User: The target is a DUF192 domain-containing protein from a Gammaproteobacteria bacterium: MQLRLLTILLLLVACGPSSEAVERDPALAGYFSAPLKIEGEETSHDIVAYLAVTERQRQHGLMFVRQLPDDHGMLFIYDQPRHISMWMKNTFIPLDMLFIRADGVIDSIVTDTTPHSLDSIRAANPVVAVLELNAGSVERLGIKTGDRIIYRAFTAGD

The starting nanobody, numbered sequentially, is: QVQLVESGGGLVQAGGSLRLSCAASGFIENVLYEGWYRQAPGKEREFVAAIDSEDGSTYYADSVKGRFTISRDNAKNTVYLQMNSLKPEDTAVYYCAVDLLQDPDDFGYYDYWGQGTQVTVSS

Structure prediction before any mutation:
């Protein structure tokens, strides 16, 4: 009986790679992360994204984070399309924001946000997700509206 | 109507310590963070420290990390800021604040703020 419980527990631990001894900002300690790809016409970029799926996780976001690796970001996921608003409250680092439709297509982009700003940054159209990256990532990676985010939350039913 | 009341400010010599308190007059629902901000004359209000209401994680501005400690006493419904190794540049009005969970489509900035308490650090 204990052997079966230990086996199940080991499998669950093995499925949580974000708990490894990886140097991450303490503000991100409670987040799961997952790989995703950003695909353009001729480019593909791998990003490790922290997943903000609950309201508390989304409102915490990247607050208090002092540094984020250039191949890392945060993916904010909503259960249905809406006019998502973002802000930079308690956010120390400048960001690029990608507003993402249900099919994974980048609908609009806001670059080089102002740390600590309480100004609302609103999606141009209803979207289901936002990917936040370090400011300058859009230019560096050549990301454009119409590019696609490849991640399991964006269904093949597009 | 909930009010936040700061206390513990005052005049202190450089290198000294102060402990600020923030008491809430009632229960506040849907709290995300409780924290401290400060405003020096002629400057914008700046973040000092915050504590997560669920798991107790703490966050600090670089300028105060290692010198200031935020804590919470749930029984007294009070948040504290222990300020050690004070410097003249810590001179400011200190405000406590409560950040609430809000609808992401409507950033109604309905946070609770205290009236502020003066901290003056003499050189």
């Amino acid at each position: 009986m204990q052997l079966r419980l230990l086996t199940i527990l080991l499998l669950l631990v093995a499925c949580g790679p974000s708990s490894e001894a990886v140097e991450r900002d303490p503000a991100l300690a409670g987040y799961f992360s997952a790989p995703l790809k950003i695909e353009g016409e001729e480019t593909s970029h791998d990003i490790v994204a922290y997943l903000a799926v609950t309201e508390r996780q989304r409102q915490h976001g990247l607050m208090f984070v002092r540094q984020l690796p250039d191949d890392h970001g945060m993916l904010f996921i909503y259960d249905q399309p809406r006019h998502i608003s973002m802000w930079m409250k308690n956010t120390f680092i400048p960001l690029d924001m990608l507003f993402i439709r249900a099919d994974g297509v980048i609908d609009s982009i806001v670059t080089d946000t102002t740390p600590h700003s309480l100004d609302s940054i609103r999606a141009a159209n209803p979207v289901v997700a936002v990917l936040e990256l370090n400011a300058g990532s859009v230019e560096r990676l050549g990301i454009k509206t119409g590019d696609r985010i490849i991640y399991r939350a964006f269904t093949a039913g597009d | 109507q909930v009010q936040l009341v700061e206390s513990g400010g005052g005049l202190v010599q450089a290198g000294g310590s102060l402990r600020l308190s923030c008491a809430a007059s009632g229960f506040i629902e849907n709290v995300l963070y409780e924290g401290w901000y400060r405003q020096a004359p002629g400057k914008e209000r700046e973040f000092v420290a915050a504590i997560d209401s669920e798991d107790g994680s703490t966050y600090y501005a670089d300028s105060v990390k290692g010198r200031f400690t935020i804590s919470r006493d749930n029984a007294k419904n009070t948040v504290y800021l222990q300020m050690n190794s004070l410097k003249p540049e810590d001179t400011a009005v200190y405000y406590c604040a409560v950040d609430l969970l809000q609808d992401p489509d409507d950033f109604g900035y309905y946070d609770y703020w205290g009236q502020g308490t003066q901290v003056t650090v003499s050189s």

Expert: All structures and binding outcomes here are computed predictions, not measurements.

User: Should I prioritize Leu101→Ile + Tyr109→Lys? In the binder's CDR3, Leu101 touches target Arg56 and Gln59, while Tyr109 touches target Trp87 and hydrogen-bonds to Leu118's backbone.

Expert: Yes, predicted binding rises sharply, making this the parent sequence. Ile101 meets target Glu55 and Gln59, while Lys109 has no steady partner. Binder Pro104 gains target Ser85, Met86 and Trp87, so the loop may sit better.

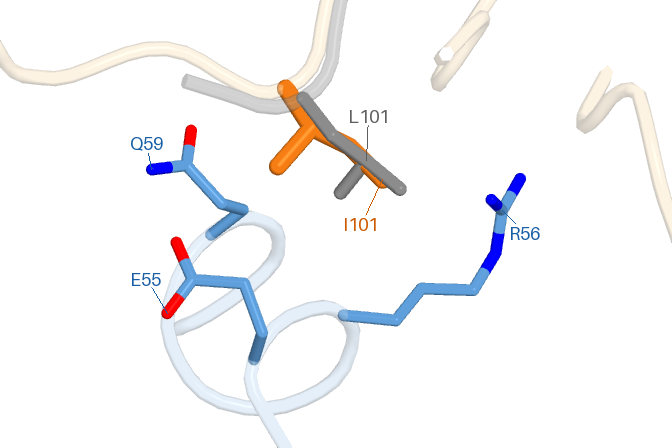
Leu101→Ile (old side chain gray, new orange) beside target Glu55, Arg56 and Gln59 (blue). Throughout, dashed lines are the polar contacts of just the one model drawn; the text counts only contacts that most of the models share.

User: With Tyr33→Asp + Gly108→Pro, would binding suffer? Tyr33 touches target His60, Met63 and Phe64; Gly108 has no steady contact.

Expert: No, predicted binding improves, and this becomes the parent sequence. Asp33 keeps tyrosine's hydrogen bond to target His60 with less bulk. Pro108 only grazes target Ser120 but may stiffen CDR3.

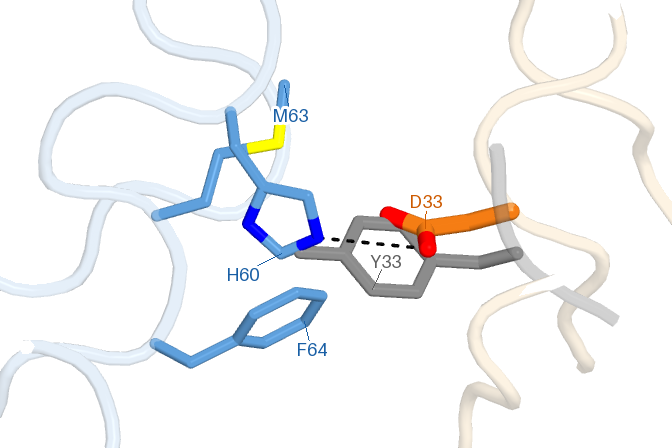
Tyr33→Asp beside target His60, Met63 and Phe64.

User: Would you expect Leu32→Trp + Tyr110→Phe to destabilise the complex? Leu32 rests against target Arg56, Gln59 and His60; Tyr110 grazes target Trp87.

Expert: Yes, strong destabilisation is predicted. Phe110 changes little and Trp32 adds target Met63, but binder Ser53 loses its hydrogen bond to target Arg56, perhaps through crowding.

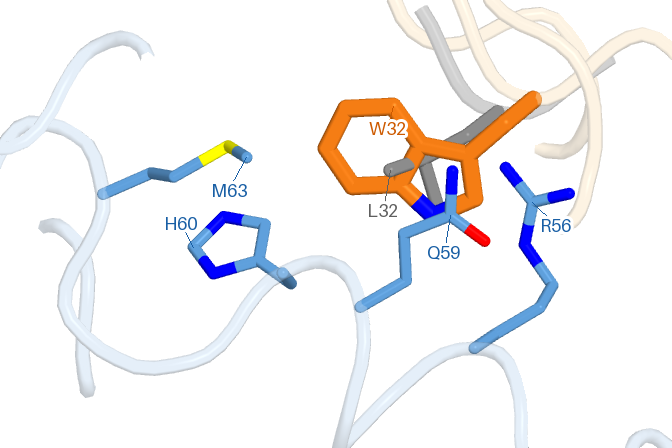
Leu32→Trp beside target Arg56, Gln59, His60 and Met63.

User: Should I prioritize Pro104→Ser + Phe107→Pro? Pro104 contacts target Tyr78, Arg82 and Ser85; Phe107 touches target Ser120 and Arg122.

Expert: No, predicted binding falls steeply. Ser104 hydrogen-bonds to target Glu55 and Arg82, but Pro107 has no lasting contact. The new bonds probably cannot offset lost packing and altered loop shape.

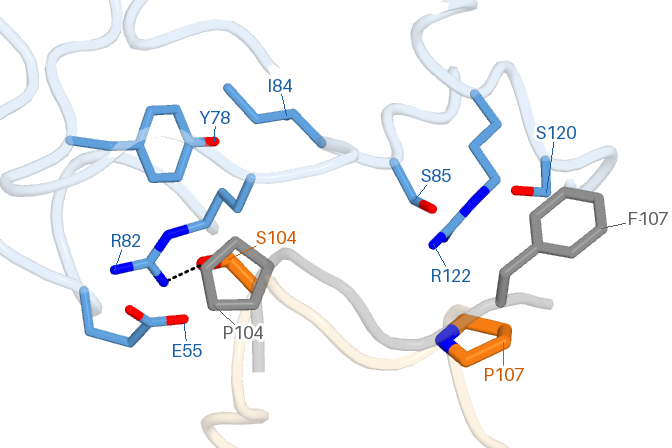
Pro104→Ser + Phe107→Pro near target Glu55, Tyr78, Arg82 and Ser120.

User: Would binding suffer with Ile101→Asn + Pro104→His? Ile101 lies against target Glu55 and Arg56, Pro104 against target Tyr78 and Arg82.

Expert: Yes, modelled binding suffers greatly. Asn101 keeps only target Arg56, and His104 touches target Arg58 and Tyr78. This stretch may need compact nonpolar side chains.

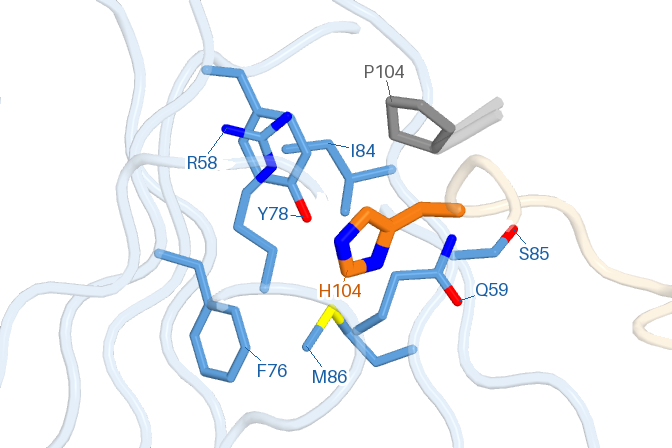
Pro104→His near target Arg58, Tyr78 and Ser85.

User: Would Ser53→Phe + Leu100→Glu destabilise the complex? Ser53 hydrogen-bonds to target Arg56, and Leu100's backbone to target Gln59.

Expert: Yes, it is predicted to be far less stable. Both replacements merely brush those partners. Phenylalanine lacks serine's hydroxyl, which plausibly contributes.

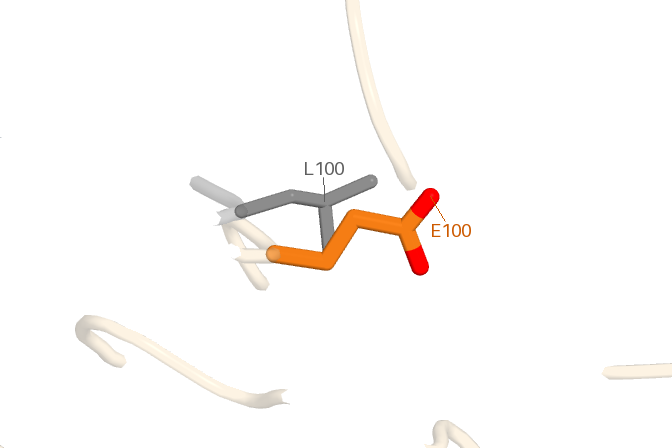
Leu100→Glu, with no target residue close enough to draw.

User: Is Tyr59→Phe + Asp103→Asn worth prioritizing? Tyr59 touches target His60 and Phe64; Asp103 forms a salt bridge with target Arg82.

Expert: No, expected binding drops sharply. Phe59 touches target Ala27 and Phe64, while Asn103 scarcely reaches target Arg82. Losing the charge, the hydroxyl or both could be responsible.

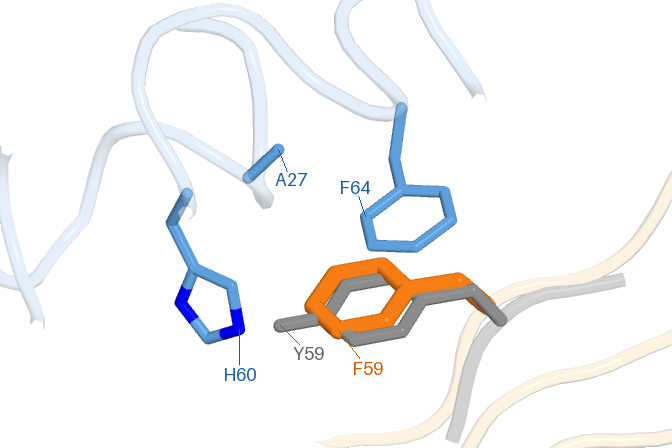
Tyr59→Phe beside target Ala27, His60 and Phe64.

User: If Lys109→Pro + Asp111→Thr were made, would binding suffer? Lys109 now contacts target Ser85, Met86, Trp87 and Ser120; Asp111 touches target Trp87 and pairs with Lys89.

Expert: No, predicted binding improves, giving a new parent sequence. Pro109 sits against target Gln59 and Trp87, and Thr111 hydrogen-bonds to target Lys89. Adjacent prolines may hold CDR3 in a suitable shape.

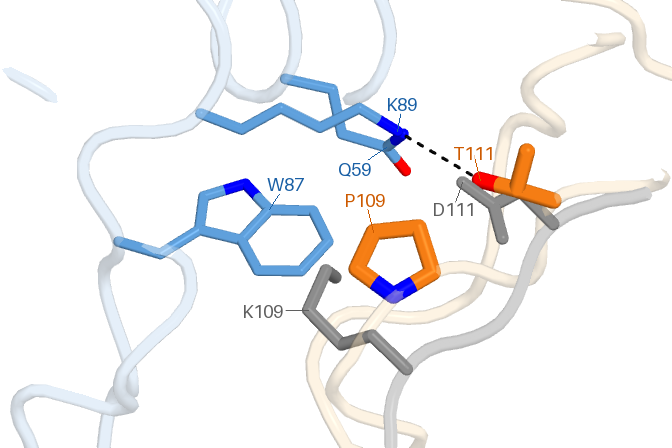
Lys109→Pro + Asp111→Thr near target Gln59, Trp87 and Lys89, with the old binder overlaid on the new pose.

User: Would Glu54→Met + Tyr59→Pro destabilise the complex? Glu54 forms a salt bridge with target Arg56; Tyr59 touches target Ala27 and Phe64.

Expert: Yes, severely, in the prediction. Met54 touches target Tyr31, Arg56, Gln57 and His60 but offers no charge. Pro59 keeps only target Phe64 and may distort the binder's strand.

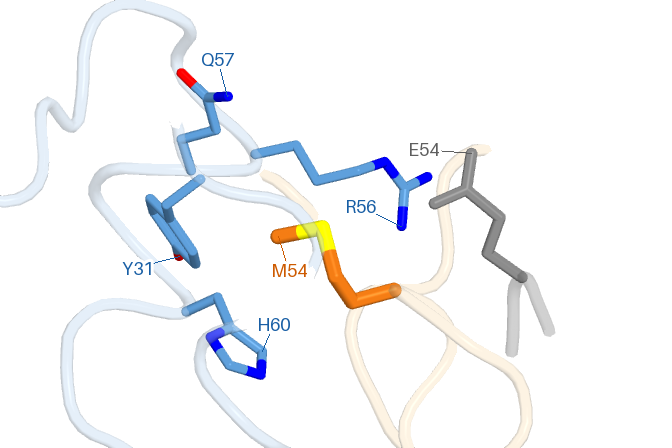
Glu54→Met near target Tyr31, Arg56, Gln57 and His60, with the old binder overlaid on the new pose.

User: Should I prioritize Leu100→Tyr + Thr111→Val? Leu100's backbone hydrogen-bonds to target Gln59, and Thr111 to target Lys89.

Expert: No, computed binding falls a long way. Tyr100 finds no steady partner. Val111 touches target Trp87 and Lys89, but without a hydroxyl it probably suits that lysine poorly.

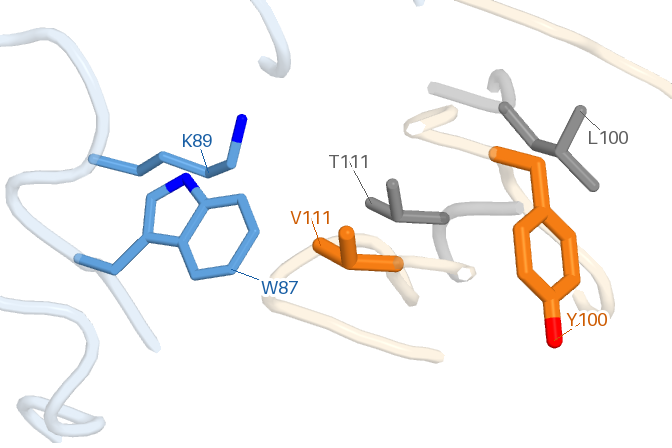
Leu100→Tyr + Thr111→Val with target Trp87 and Lys89.

User: Would binding suffer with Phe107→Trp + Pro109→Ser? Phe107 now covers target Ser85, Met86, Trp87 and Ser120; Pro109 touches target Gln59 and Trp87.

Expert: Yes, predicted binding is much weaker. Trp107 loses target Met86, and Ser109 loses target Gln59. A larger ring on a looser loop may fit less closely.

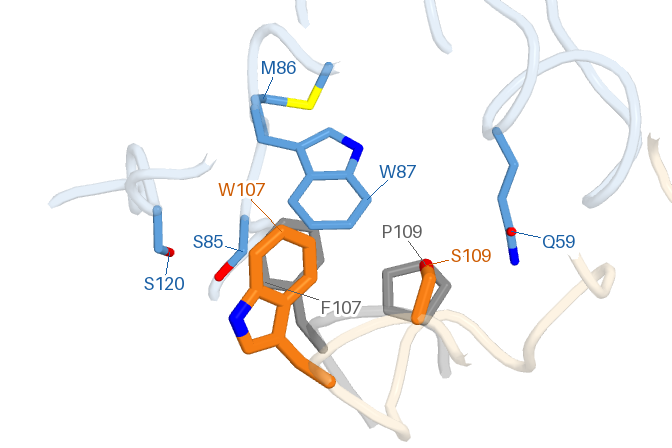
Phe107→Trp + Pro109→Ser near target Gln59, Met86 and Trp87.

User: Would you expect Leu32→Phe + Asp33→Gly to destabilise the complex? Leu32 contacts target Arg56, Gln59 and His60; Asp33 hydrogen-bonds to that histidine.

Expert: Yes, a large loss of stability is predicted. The binder cannot be placed reliably, so contacts cannot explain why.

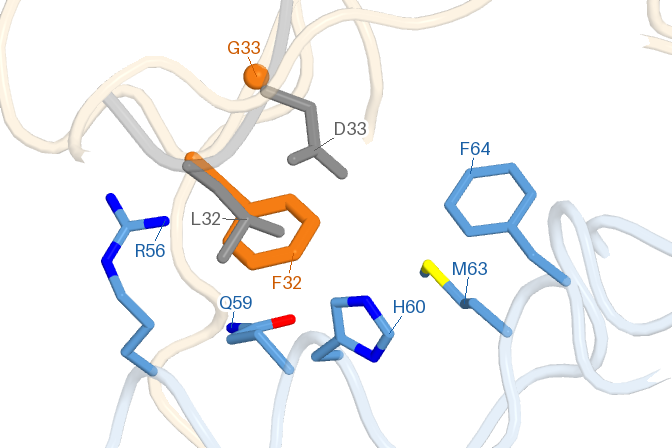
Leu32→Phe + Asp33→Gly near target Arg56, Gln59 and His60.

User: Does Tyr59→Leu + Pro104→Leu deserve priority? Tyr59 touches target Ala27 and Phe64; Pro104 touches target Glu55, Tyr78 and Arg82.

Expert: No, predicted binding falls heavily. The modelled arrangement is too uncertain to reveal new contacts or a cause.

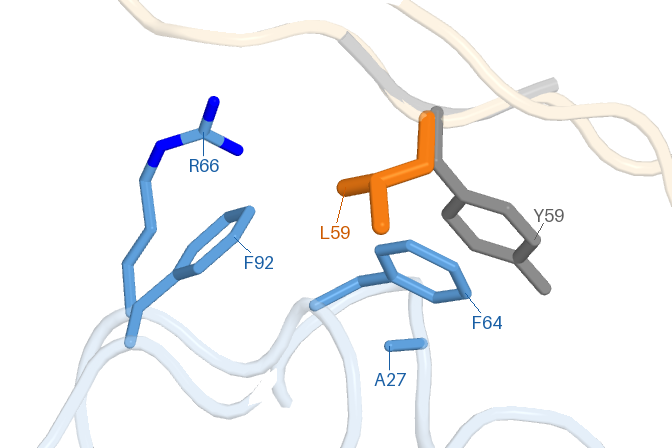
Tyr59→Leu overlaid on the parent's pose, near target Ala27, Phe64, Arg66 and Phe92.

User: Would binding suffer with Pro104→Leu + Phe107→Met? These binder rings lie against the target around Tyr78 and Trp87, respectively.

Expert: Yes, modelled binding suffers badly. Leu104 has no stable contact, while Met107 touches target Ser85 and bonds through its backbone to target Gln59. Flexible chains may fill these surfaces less well than the original rings.

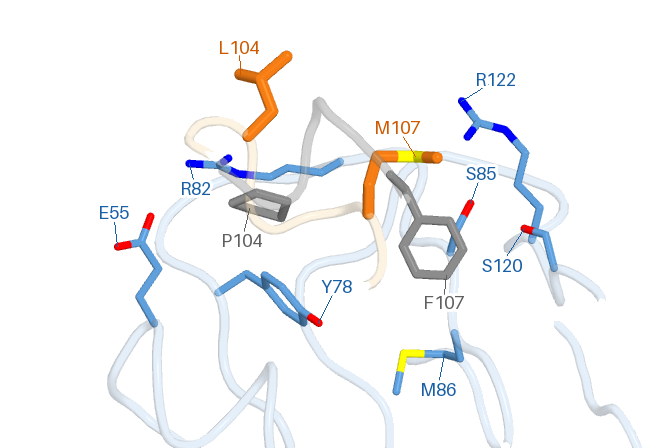
Pro104→Leu + Phe107→Met near target Tyr78, Arg82, Ser85 and Met86.

User: Would Ser53→Trp + Leu100→Ser destabilise the complex? The existing residues hydrogen-bond to target Arg56 and Gln59, respectively.

Expert: Yes, predicted stability is far lower. Trp53 only skims the arginine, and Ser100 has no steady partner. Losing both hydrogen bonds is a plausible cause.

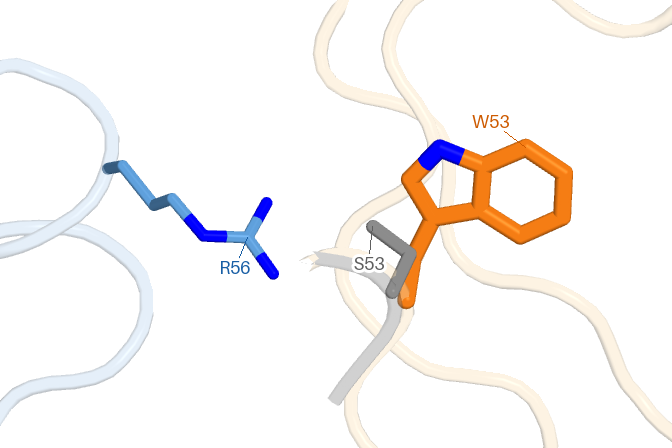
Ser53→Trp beside target Arg56.

User: Should I prioritize Leu32→Val + Tyr59→Asn? Leu32 spans target Arg56, Gln59 and His60; Tyr59 spans target Ala27 and Phe64.

Expert: No, expected binding falls sharply, and the binder shifts. Val32 retains only target Gln59, and Asn59 only target Phe64, suggesting that the smaller side chains lack reach.

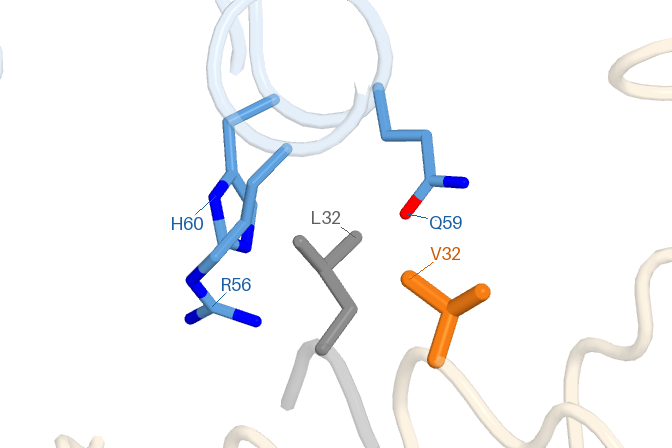
Leu32→Val beside target Arg56, Gln59 and His60.

User: With Asp99→Glu + Thr111→Asp, would binding suffer? Asp99 forms a salt bridge with target Lys89, and Thr111 hydrogen-bonds to it.

Expert: No, predicted binding holds roughly steady, and the parent sequence stays. Both acids pair with target Lys89, and Glu99 hydrogen-bonds to target Gln59. Binder Asp33 loses target His60, possibly cancelling those gains.

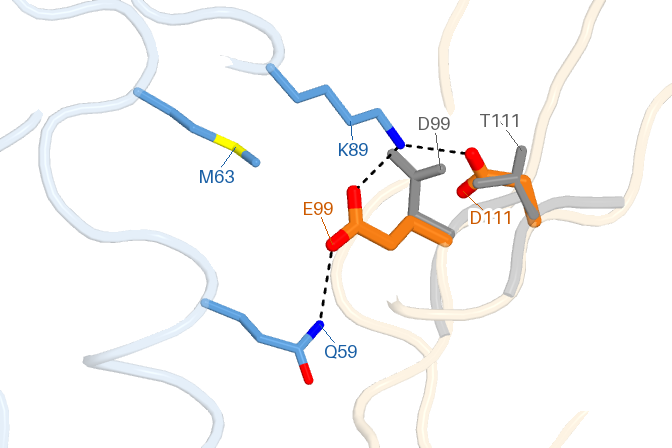
Asp99→Glu + Thr111→Asp near target Gln59, Met63 and Lys89.

User: Which design is best overall, and what does this target want?

Expert: The best carries Tyr33→Asp + Leu101→Ile + Gly108→Pro + Tyr109→Pro + Asp111→Thr. Its interface is confidently modelled, and its predicted binding is far better than the start's: QVQLVESGGGLVQAGGSLRLSCAASGFIENVLDEGWYRQAPGKEREFVAAIDSEDGSTYYADSVKGRFTISRDNAKNTVYLQMNSLKPEDTAVYYCAVDLIQDPDDFPPYTYWGQGTQVTVSS

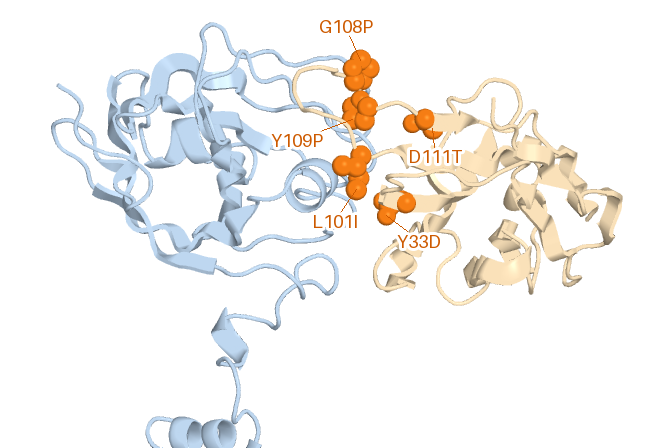
The final complex, target pale blue and binder pale orange, with changed side chains as orange spheres.

Mutations come in pairs, so individual preferences are inferences. The predictions favor acidic or hydroxyl-bearing partners for the target's positive charges: binder Asp52, Ser53 and Glu54 for Arg56; binder Asp62 for Arg66; binder Asp103 and Asp105 for Arg82; and an acid at binder position 99, with threonine or aspartate at 111, for Lys89.

They also favor closely sized side chains. Binder Leu32, Asp33 and Ile101 meet the target helix from Glu55 to His60, binder Phe47 and Tyr59 cover target Phe64, and binder Phe107 lies by target Trp87. Prolines at 104, 108 and 109 add packing and probably shape CDR3.

The predictions argue against resizing binder Leu32, putting aromatics at 53, replacing Tyr59, Leu100, Pro104 or Phe107, or removing the polar groups that face the target's arginines and lysine.